The binder covers a patch of β-strands on its target, together with the side of a helix, the start of the chain and a loop rich in acidic residues. The target is 1,4-dihydroxy-2-naphthoyl-CoA hydrolase from Clostridia, and the binder is a helical minibinder of 66 residues. None of these designs has been made or assayed, so structures and binding outcomes alike are computed predictions.

Target sequence: MDKAITRIKVRYAETDKMGIVHHANYYVYFEAAREDLIELSGIKYSEMEEIGVMMPLVETKCKYHEGAKYGDYILVETSIGRLTPIKVEINYRVIREEDGRVLATGQTIQTFVDSRSFKILNLMKKHPNIWAKFQIIQQ

Starting binder: NYMALRLEKQSILKDLVSVLYNQHAAVALAKTDPKEGERRMKEARKEKRKVMAKLRKLLRALAALQ

Structure prediction before any mutation:
């Protein structure tokens, strides 16, 4: 799987007085798209929580080119970049459906963490079956 | 089943992104070659209508599974 694409309708509540999406909502769009990428590969985000694996954000970046508006449909492309046994980089591109303009690009870096100890978890060693699925997404 | 429809949705959405790229490229081309730009814009609009029709049909099928 090269990329996953998540289609989102921009809602009124996500916009300011001018009908422009507040930048914080892009992180919500990123989260929804990341969940789709993982689930389409056969891993439910909730299943990771059940086995005690969390993926806290270490770093997040977003470059804003043009504002999304209330009523727009946006397409969020996601892909895995760098993957190690302890962290994953995910890349995002936000495209307006109406005209194909790139509205934003982004990147998140998340670590794998044991939900009980809050210590960094080596996914390859602790959960080799889940690790193998992440490697497949990357391919 | 639901997963099969989700995978089909991904295929349609990838086609949509490709058409949107062509649409955007045609607009840029029209600035320096108006005739070819217009021809490509017409073709991109035609393809977008086809892809959007497929998407709407699939979204109805997904909704019917509720």
């Amino acid at each position: 799987m090269d990329k996953a694409i998540t289609r989102i309708k921009v809602r009124y509540a996500e916009t300011d007085k001018m009908g422009i999406v507040h930048h914080a909502n892009y992180y919500v769009y990123f989260e929804a798209a990341r969940e789709d990428l993982i689930e389409l590969s056969g891993i439910k985000y909730s299943e990771m929580e059940e086995i005690g694996v969390m993926m806290p954000l270490v770093e997040t970046k977003c470059k804003y080119h043009e504002g999304a508006k209330y009523g727009d449909y946006i397409l969020v492309e996601t892909s895995i970049g760098r993957l190690t046994p302890i962290k994953v980089e995910i890349n995002y591109r936000v495209i307006r459906e109406e005209d194909g303009r790139v509205l934003a690009t982004g990147q998140t870096i998340q670590t794998f963490v044991d939900s009980r100890s809050f210590k960094i978890l080596n996914l390859m060693k602790k959960h080799p079956n889940i690790w193998a699925k992440f490697q497949i997404i990357q391919q | 089943n639901y997963m099969a429809l989700r995978l089909e949705k991904q295929s349609i959405l990838k086609d949509l992104v490709s058409v949107l790229y062509n649409q955007h490229a045609a607009v840029a081309l029209a600035k320096t070659d108006p005739k070819e730009g217009e021809r490509r814009m017409k073709e991109a609009r035609k393809e977008k209508r086809k892809v959007m029709a497929k998407l709407r049909k699939l979204l109805r099928a997904l909704a019917a599974l509720q």

Each round makes one swap in the best design so far and is judged against that design.

Is V17W expected to enhance or reduce affinity? It is expected to reduce it greatly. Val17, on the binder's first helix, rests against the target's strand residues Ile5 and Ile95. With tryptophan there, the binder has no reliable predicted placement. The likely reason is size, since a space that suits valine may have no room for an indole ring.

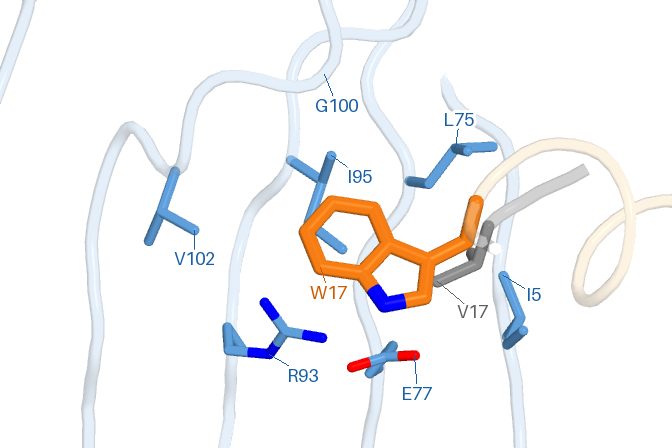
V17W laid onto the earlier design's pose near target Ile5, Leu75 and Ile95, with the old side chain gray, the new one orange and target residues blue. The close-ups each come from a single predicted structure, whose polar contacts are dashed; the text goes by what most predictions agree on, which may be fewer bonds.

What does K48F do to the predicted interaction with the target? It loosens it severely. Lys48 reaches from the binder's second helix to hydrogen-bond with the backbone of target Glu97 and Glu98, and the variant cannot be positioned with confidence. Phenylalanine offers neither a side-chain donor nor a positive charge, which probably makes it a poor partner for this acidic loop.

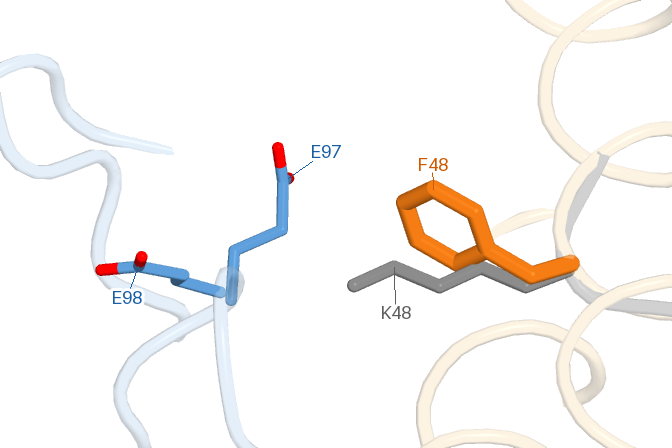
K48F superimposed on the earlier design's pose, beside target Glu97 and Glu98.

Is the L13Y variant modelled as affinity-enhancing, affinity-reducing or neutral? Neutral, so leucine stays. Leu13, on the binder's first helix, lies against target Ile5. Tyrosine keeps that contact and also reaches target Arg7, while binder Gln23 settles against target Asp99. There seems to be room for a larger side chain, but the added contacts bring no clear benefit.

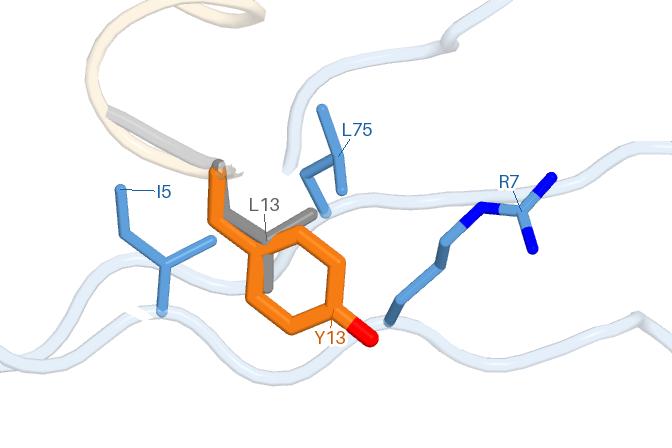
L13Y with target Ile5, Arg7 and Leu75.

Should Q10I be expected to raise or lower affinity? It is expected to lower it sharply. Gln10, on the binder's first helix, hydrogen-bonds to the backbone of target Ile5 and leans on target Leu40. Isoleucine keeps only the Leu40 contact, and binder Lys14 also loses its hydrogen bond to the backbone of target Lys3. The target's backbone here apparently needs a polar partner, which a hydrocarbon side chain cannot be.

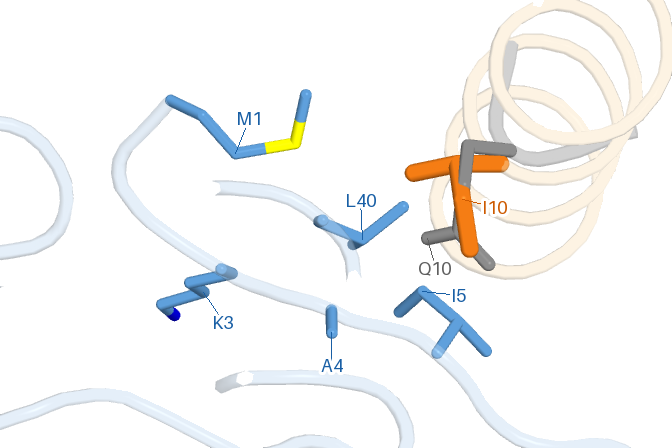
Q10I with target Lys3, Ala4, Ile5 and Leu40.

How does H24D affect the modelled interaction? It weakens it greatly. His24, farther along the binder's first helix, only grazes target Asp99 and Arg101, yet aspartate leaves the complex without a trustworthy arrangement. Repulsion from the acidic loop is a plausible cause, since charge can act even where direct contact is slight.

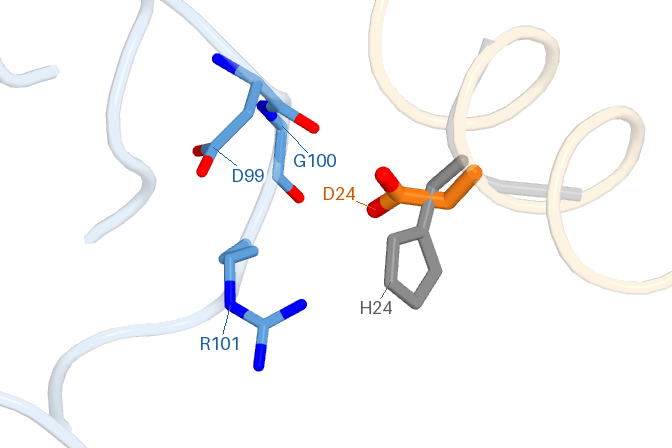
H24D overlaid on the earlier design's pose, near target Asp99, Gly100 and Arg101.

Does L20E count as enhancing, reducing or neutral for predicted affinity? Strongly reducing. Leu20, on the binder's first helix, nestles against target Glu97 and Gly100, and no dependable binding mode emerges for the variant. Glutamate would put a negative charge against the same acidic loop, probably adding repulsion while removing nonpolar packing.

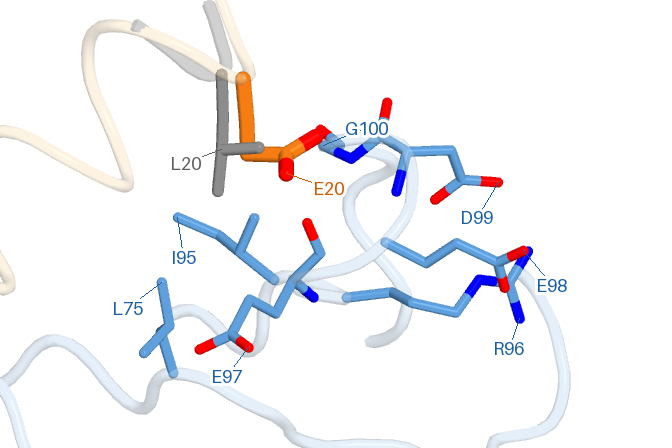
L20E laid onto the earlier design's pose, with target Leu75, Ile95, Glu97 and Gly100.

Is Q10N expected to be affinity-enhancing or affinity-reducing? It is expected to be enhancing, and this variant becomes the best design so far. Asparagine preserves glutamine's hydrogen bond to the backbone of target Ile5 and its contact with Leu40, and adds a bond to the backbone of target Lys3. Binder Lys14 trades its own bond to that backbone for a salt bridge with target Asp2, and binder Leu7 now meets target Leu40. Set beside the isoleucine result, this suggests that the amide matters and fits better on a shorter side chain.

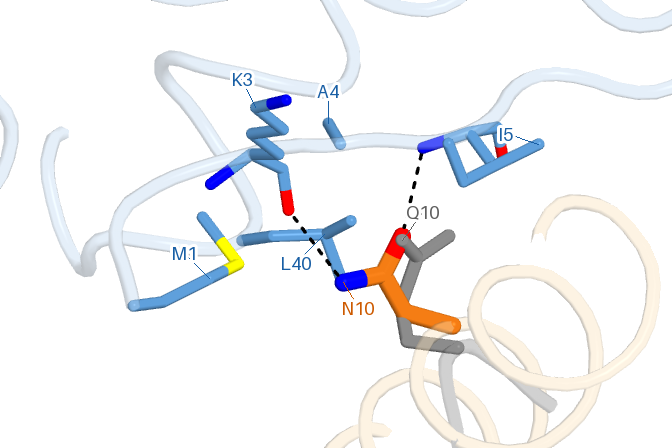
Q10N with target Lys3, Ala4, Ile5 and Leu40.

What does H24Q do to the computed interaction? It tightens it, and the swap is carried forward with Q10N. Histidine only skims target Asp99, Gly100 and Arg101, whereas glutamine hydrogen-bonds to the Asp99 backbone and lies against Gly100 and Arg101. A flexible, neutral amide can apparently engage this loop without the charge penalty suspected for aspartate.

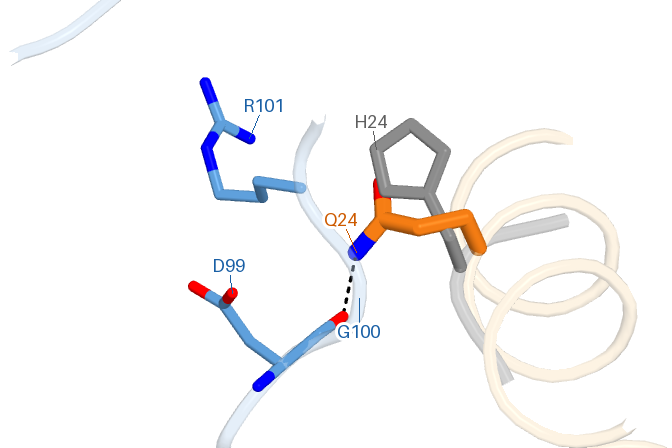
H24Q with target Asp99, Gly100 and Arg101.

Is L58V predicted to be enhancing, reducing or neutral for affinity? Neutral, and the swap is not kept. Neither leucine nor valine makes lasting contact with the target from this position on the binder's second helix. A contact between binder Met52 and target Glu97, present in the best design so far, disappears at no evident cost.

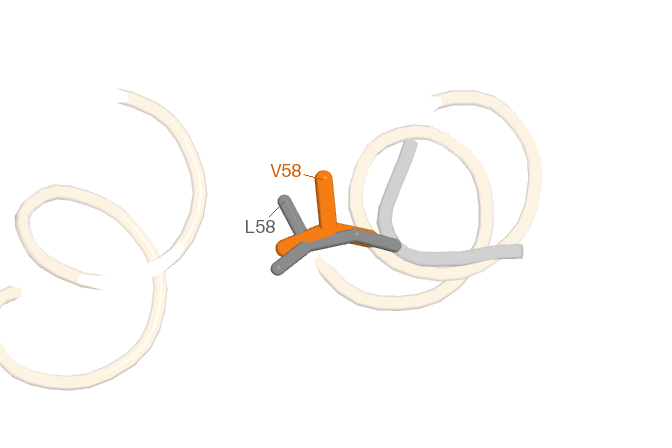
L58V, with no target residue close enough to be drawn.

Is A28E expected to strengthen or weaken binding? It is expected to do neither, so alanine remains. Position 28 on the binder's first helix has no persistent target contact with either side chain. That probably explains why a new negative charge is tolerated here, unlike at binder positions 20 and 24.

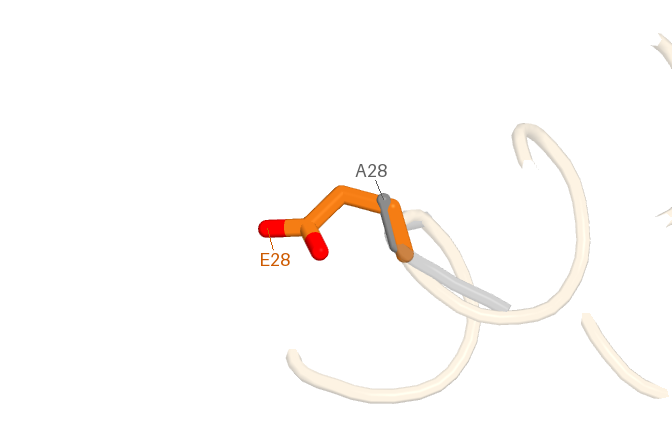
A28E, with no target residue near enough to show.

What happens to the predicted interaction with R6Y? It loosens. Arg6, early in the binder's first helix, forms salt bridges with Asp36 and Glu39 on the target's helix and touches its Leu40. Tyrosine hydrogen-bonds to Asp36 and rests on Glu39 and Leu40, but cannot pair charges. Binder Leu7 also loses target Leu40, while binder Gln23 gains contact with target Asp99. The missing positive charge is the likeliest cause of the decline.

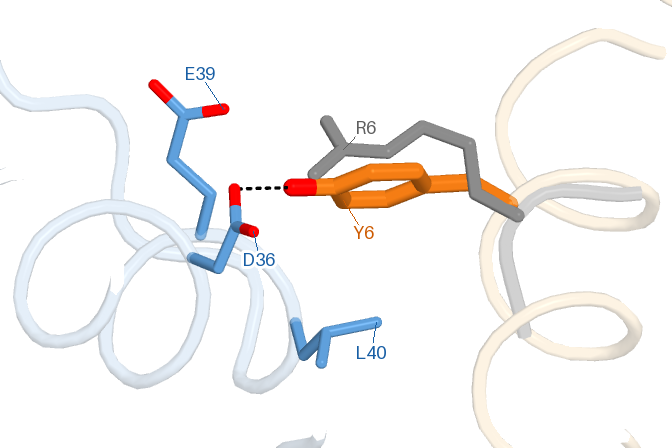
R6Y with target Asp36, Glu39 and Leu40.

Do the predictions class Q23W as affinity-enhancing, affinity-reducing or neutral? Neutral, and glutamine stays. Gln23, on the binder's first helix, hydrogen-bonds to the backbone of target Glu98 in the starting design, but in the best design so far it merely brushes Glu98 and Asp99. Tryptophan only brushes Asp99, so its large ring seems to find little to hold or collide with.

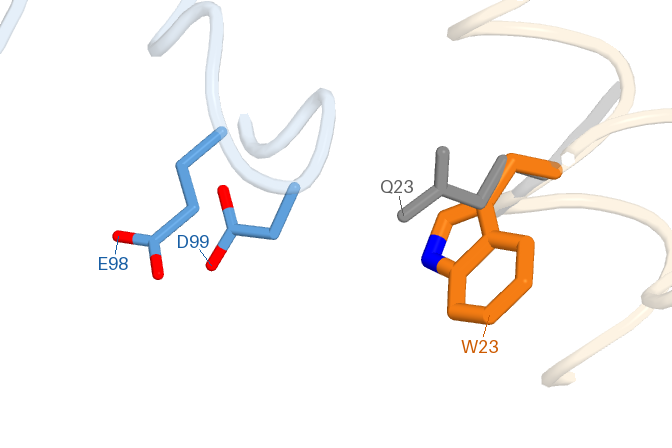
Q23W with target Glu98 and Asp99.

Is L20H expected to increase or decrease affinity? It is expected to decrease it. Where leucine sits against target Glu97 and Gly100, histidine hydrogen-bonds to the Glu97 backbone and contacts Asp99 and Gly100. However, binder Lys48 loses its own bond to target Glu97. Binder Gln24 shifts its backbone hydrogen bond from target Asp99 to Gly100 and loses its packing there. The new polar group appears to compete with neighbors that are already well placed.

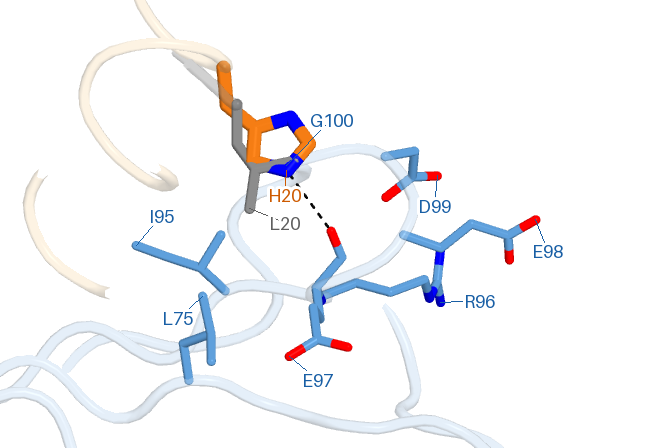
L20H with target Ile95, Glu97, Asp99 and Gly100.

What does R6K do to the modelled interaction? Nothing notable: the interaction holds, and arginine is retained. Lysine keeps the salt bridge with target Glu39 but gives up arginine's contacts with target Asp36 and Leu40. Tyrosine stays in touch with all of these residues and fares worse, so charge seems to matter more here than breadth of contact.

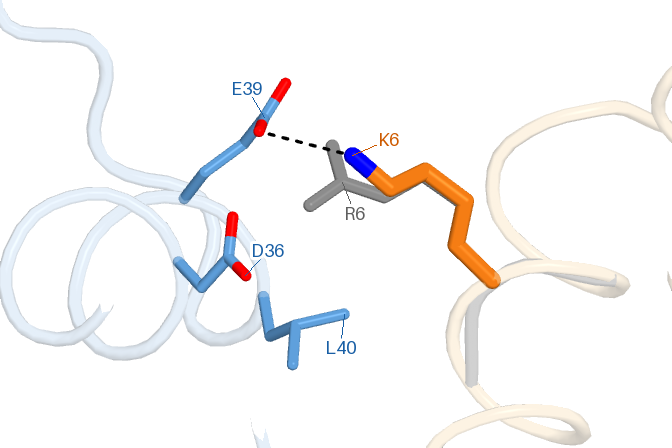
R6K with target Asp36, Glu39 and Leu40.

Is the computed effect of Q23R on affinity enhancing, reducing or neutral? Neutral, so the swap is set aside. Glutamine's glancing contact with target Glu98 and Asp99 gives way to an arginine that lies against Asp99 and hydrogen-bonds to its backbone. The contacts do not explain why this brings no gain.

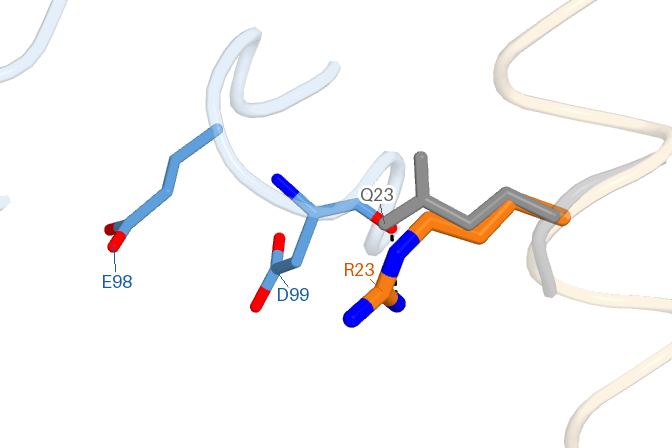
Q23R with target Glu98 and Asp99.

Is L20S expected to enhance or reduce affinity? It is expected to reduce it. Leucine's packing against target Glu97 and Gly100 is replaced by faint contacts across the loop and nearby strands, and binder Met52 loses target Glu97. Binder Lys14 and Val17 gain contact with target Lys3 and Leu75, respectively, and binder Tyr21 hydrogen-bonds to target Glu77, but these changes do not compensate. Serine is probably too small and polar to stand in for leucine.

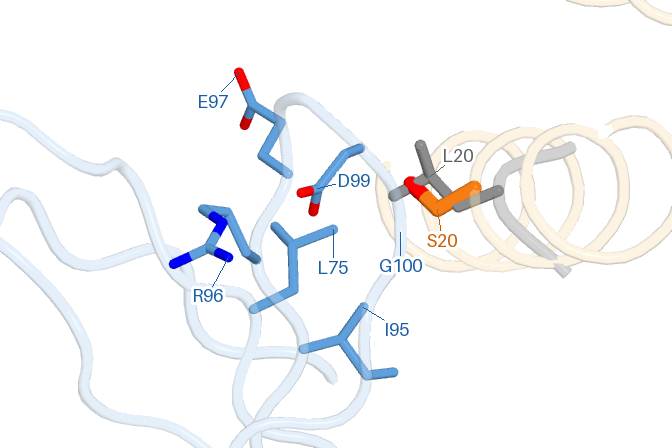
L20S with target Leu75, Ile95, Glu97 and Gly100.

How does R39K change the predicted interaction? It leaves it much as it is, and arginine stays. The swap preserves the charge at a position on the binder's second helix where neither residue consistently reaches the target. Binder Gln23 picks up a contact with target Asp99, without noticeable effect.

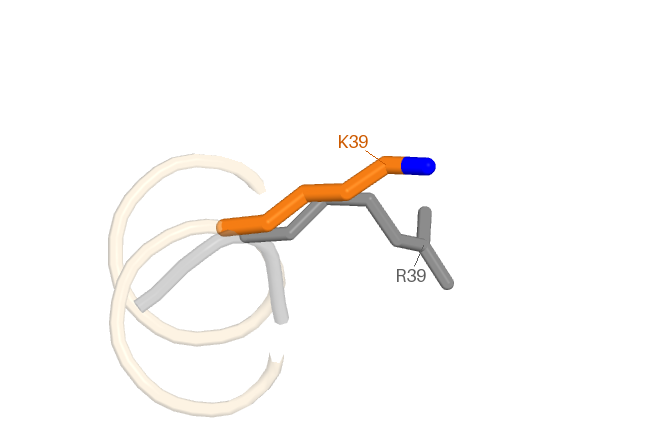
R39K, with no target residue within drawing distance.

The best design overall carries Q10N and H24Q, and its predicted binding ranks far above that of the start.

Final binder: NYMALRLEKNSILKDLVSVLYNQQAAVALAKTDPKEGERRMKEARKEKRKVMAKLRKLLRALAALQ

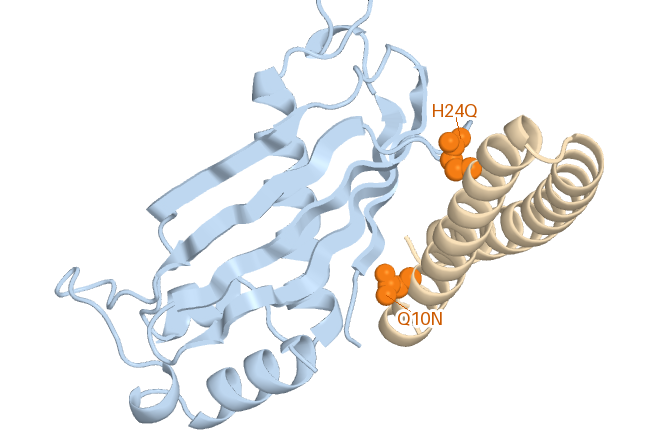
The whole final complex, with the target pale blue, the binder pale orange and the changed side chains, Asn10 and Gln24, as orange spheres.

Against this target, the predictions favor a nonpolar center flanked by side chains that hydrogen-bond to the target's backbone. In the center, binder Leu13, Leu16 and Val17 cover target Ile5, Leu75 and Ile95. Binder position 17 favors compact valine over tryptophan, while position 13 tolerates tyrosine. Position 20 favors leucine against the target's loop over every polar or charged replacement tried.

On the flanks, the predictions favor neutral amides: binder Asn10 for the backbone of target Lys3 and Ile5, and binder Gln24 for the backbone of target Asp99. They also favor positive charge at binder position 6, where arginine or lysine pairs with the target's acidic helix, and lysine at position 48, which reaches the backbone of target Glu97 and Glu98.

The swaps tried at binder positions 23, 28, 39 and 58 make little predicted difference. The changes to avoid are acidic residues at 20 or 24, great bulk at 17, loss of charge at 6, and nonpolar replacements for the hydrogen-bonding side chains at 10 and 48.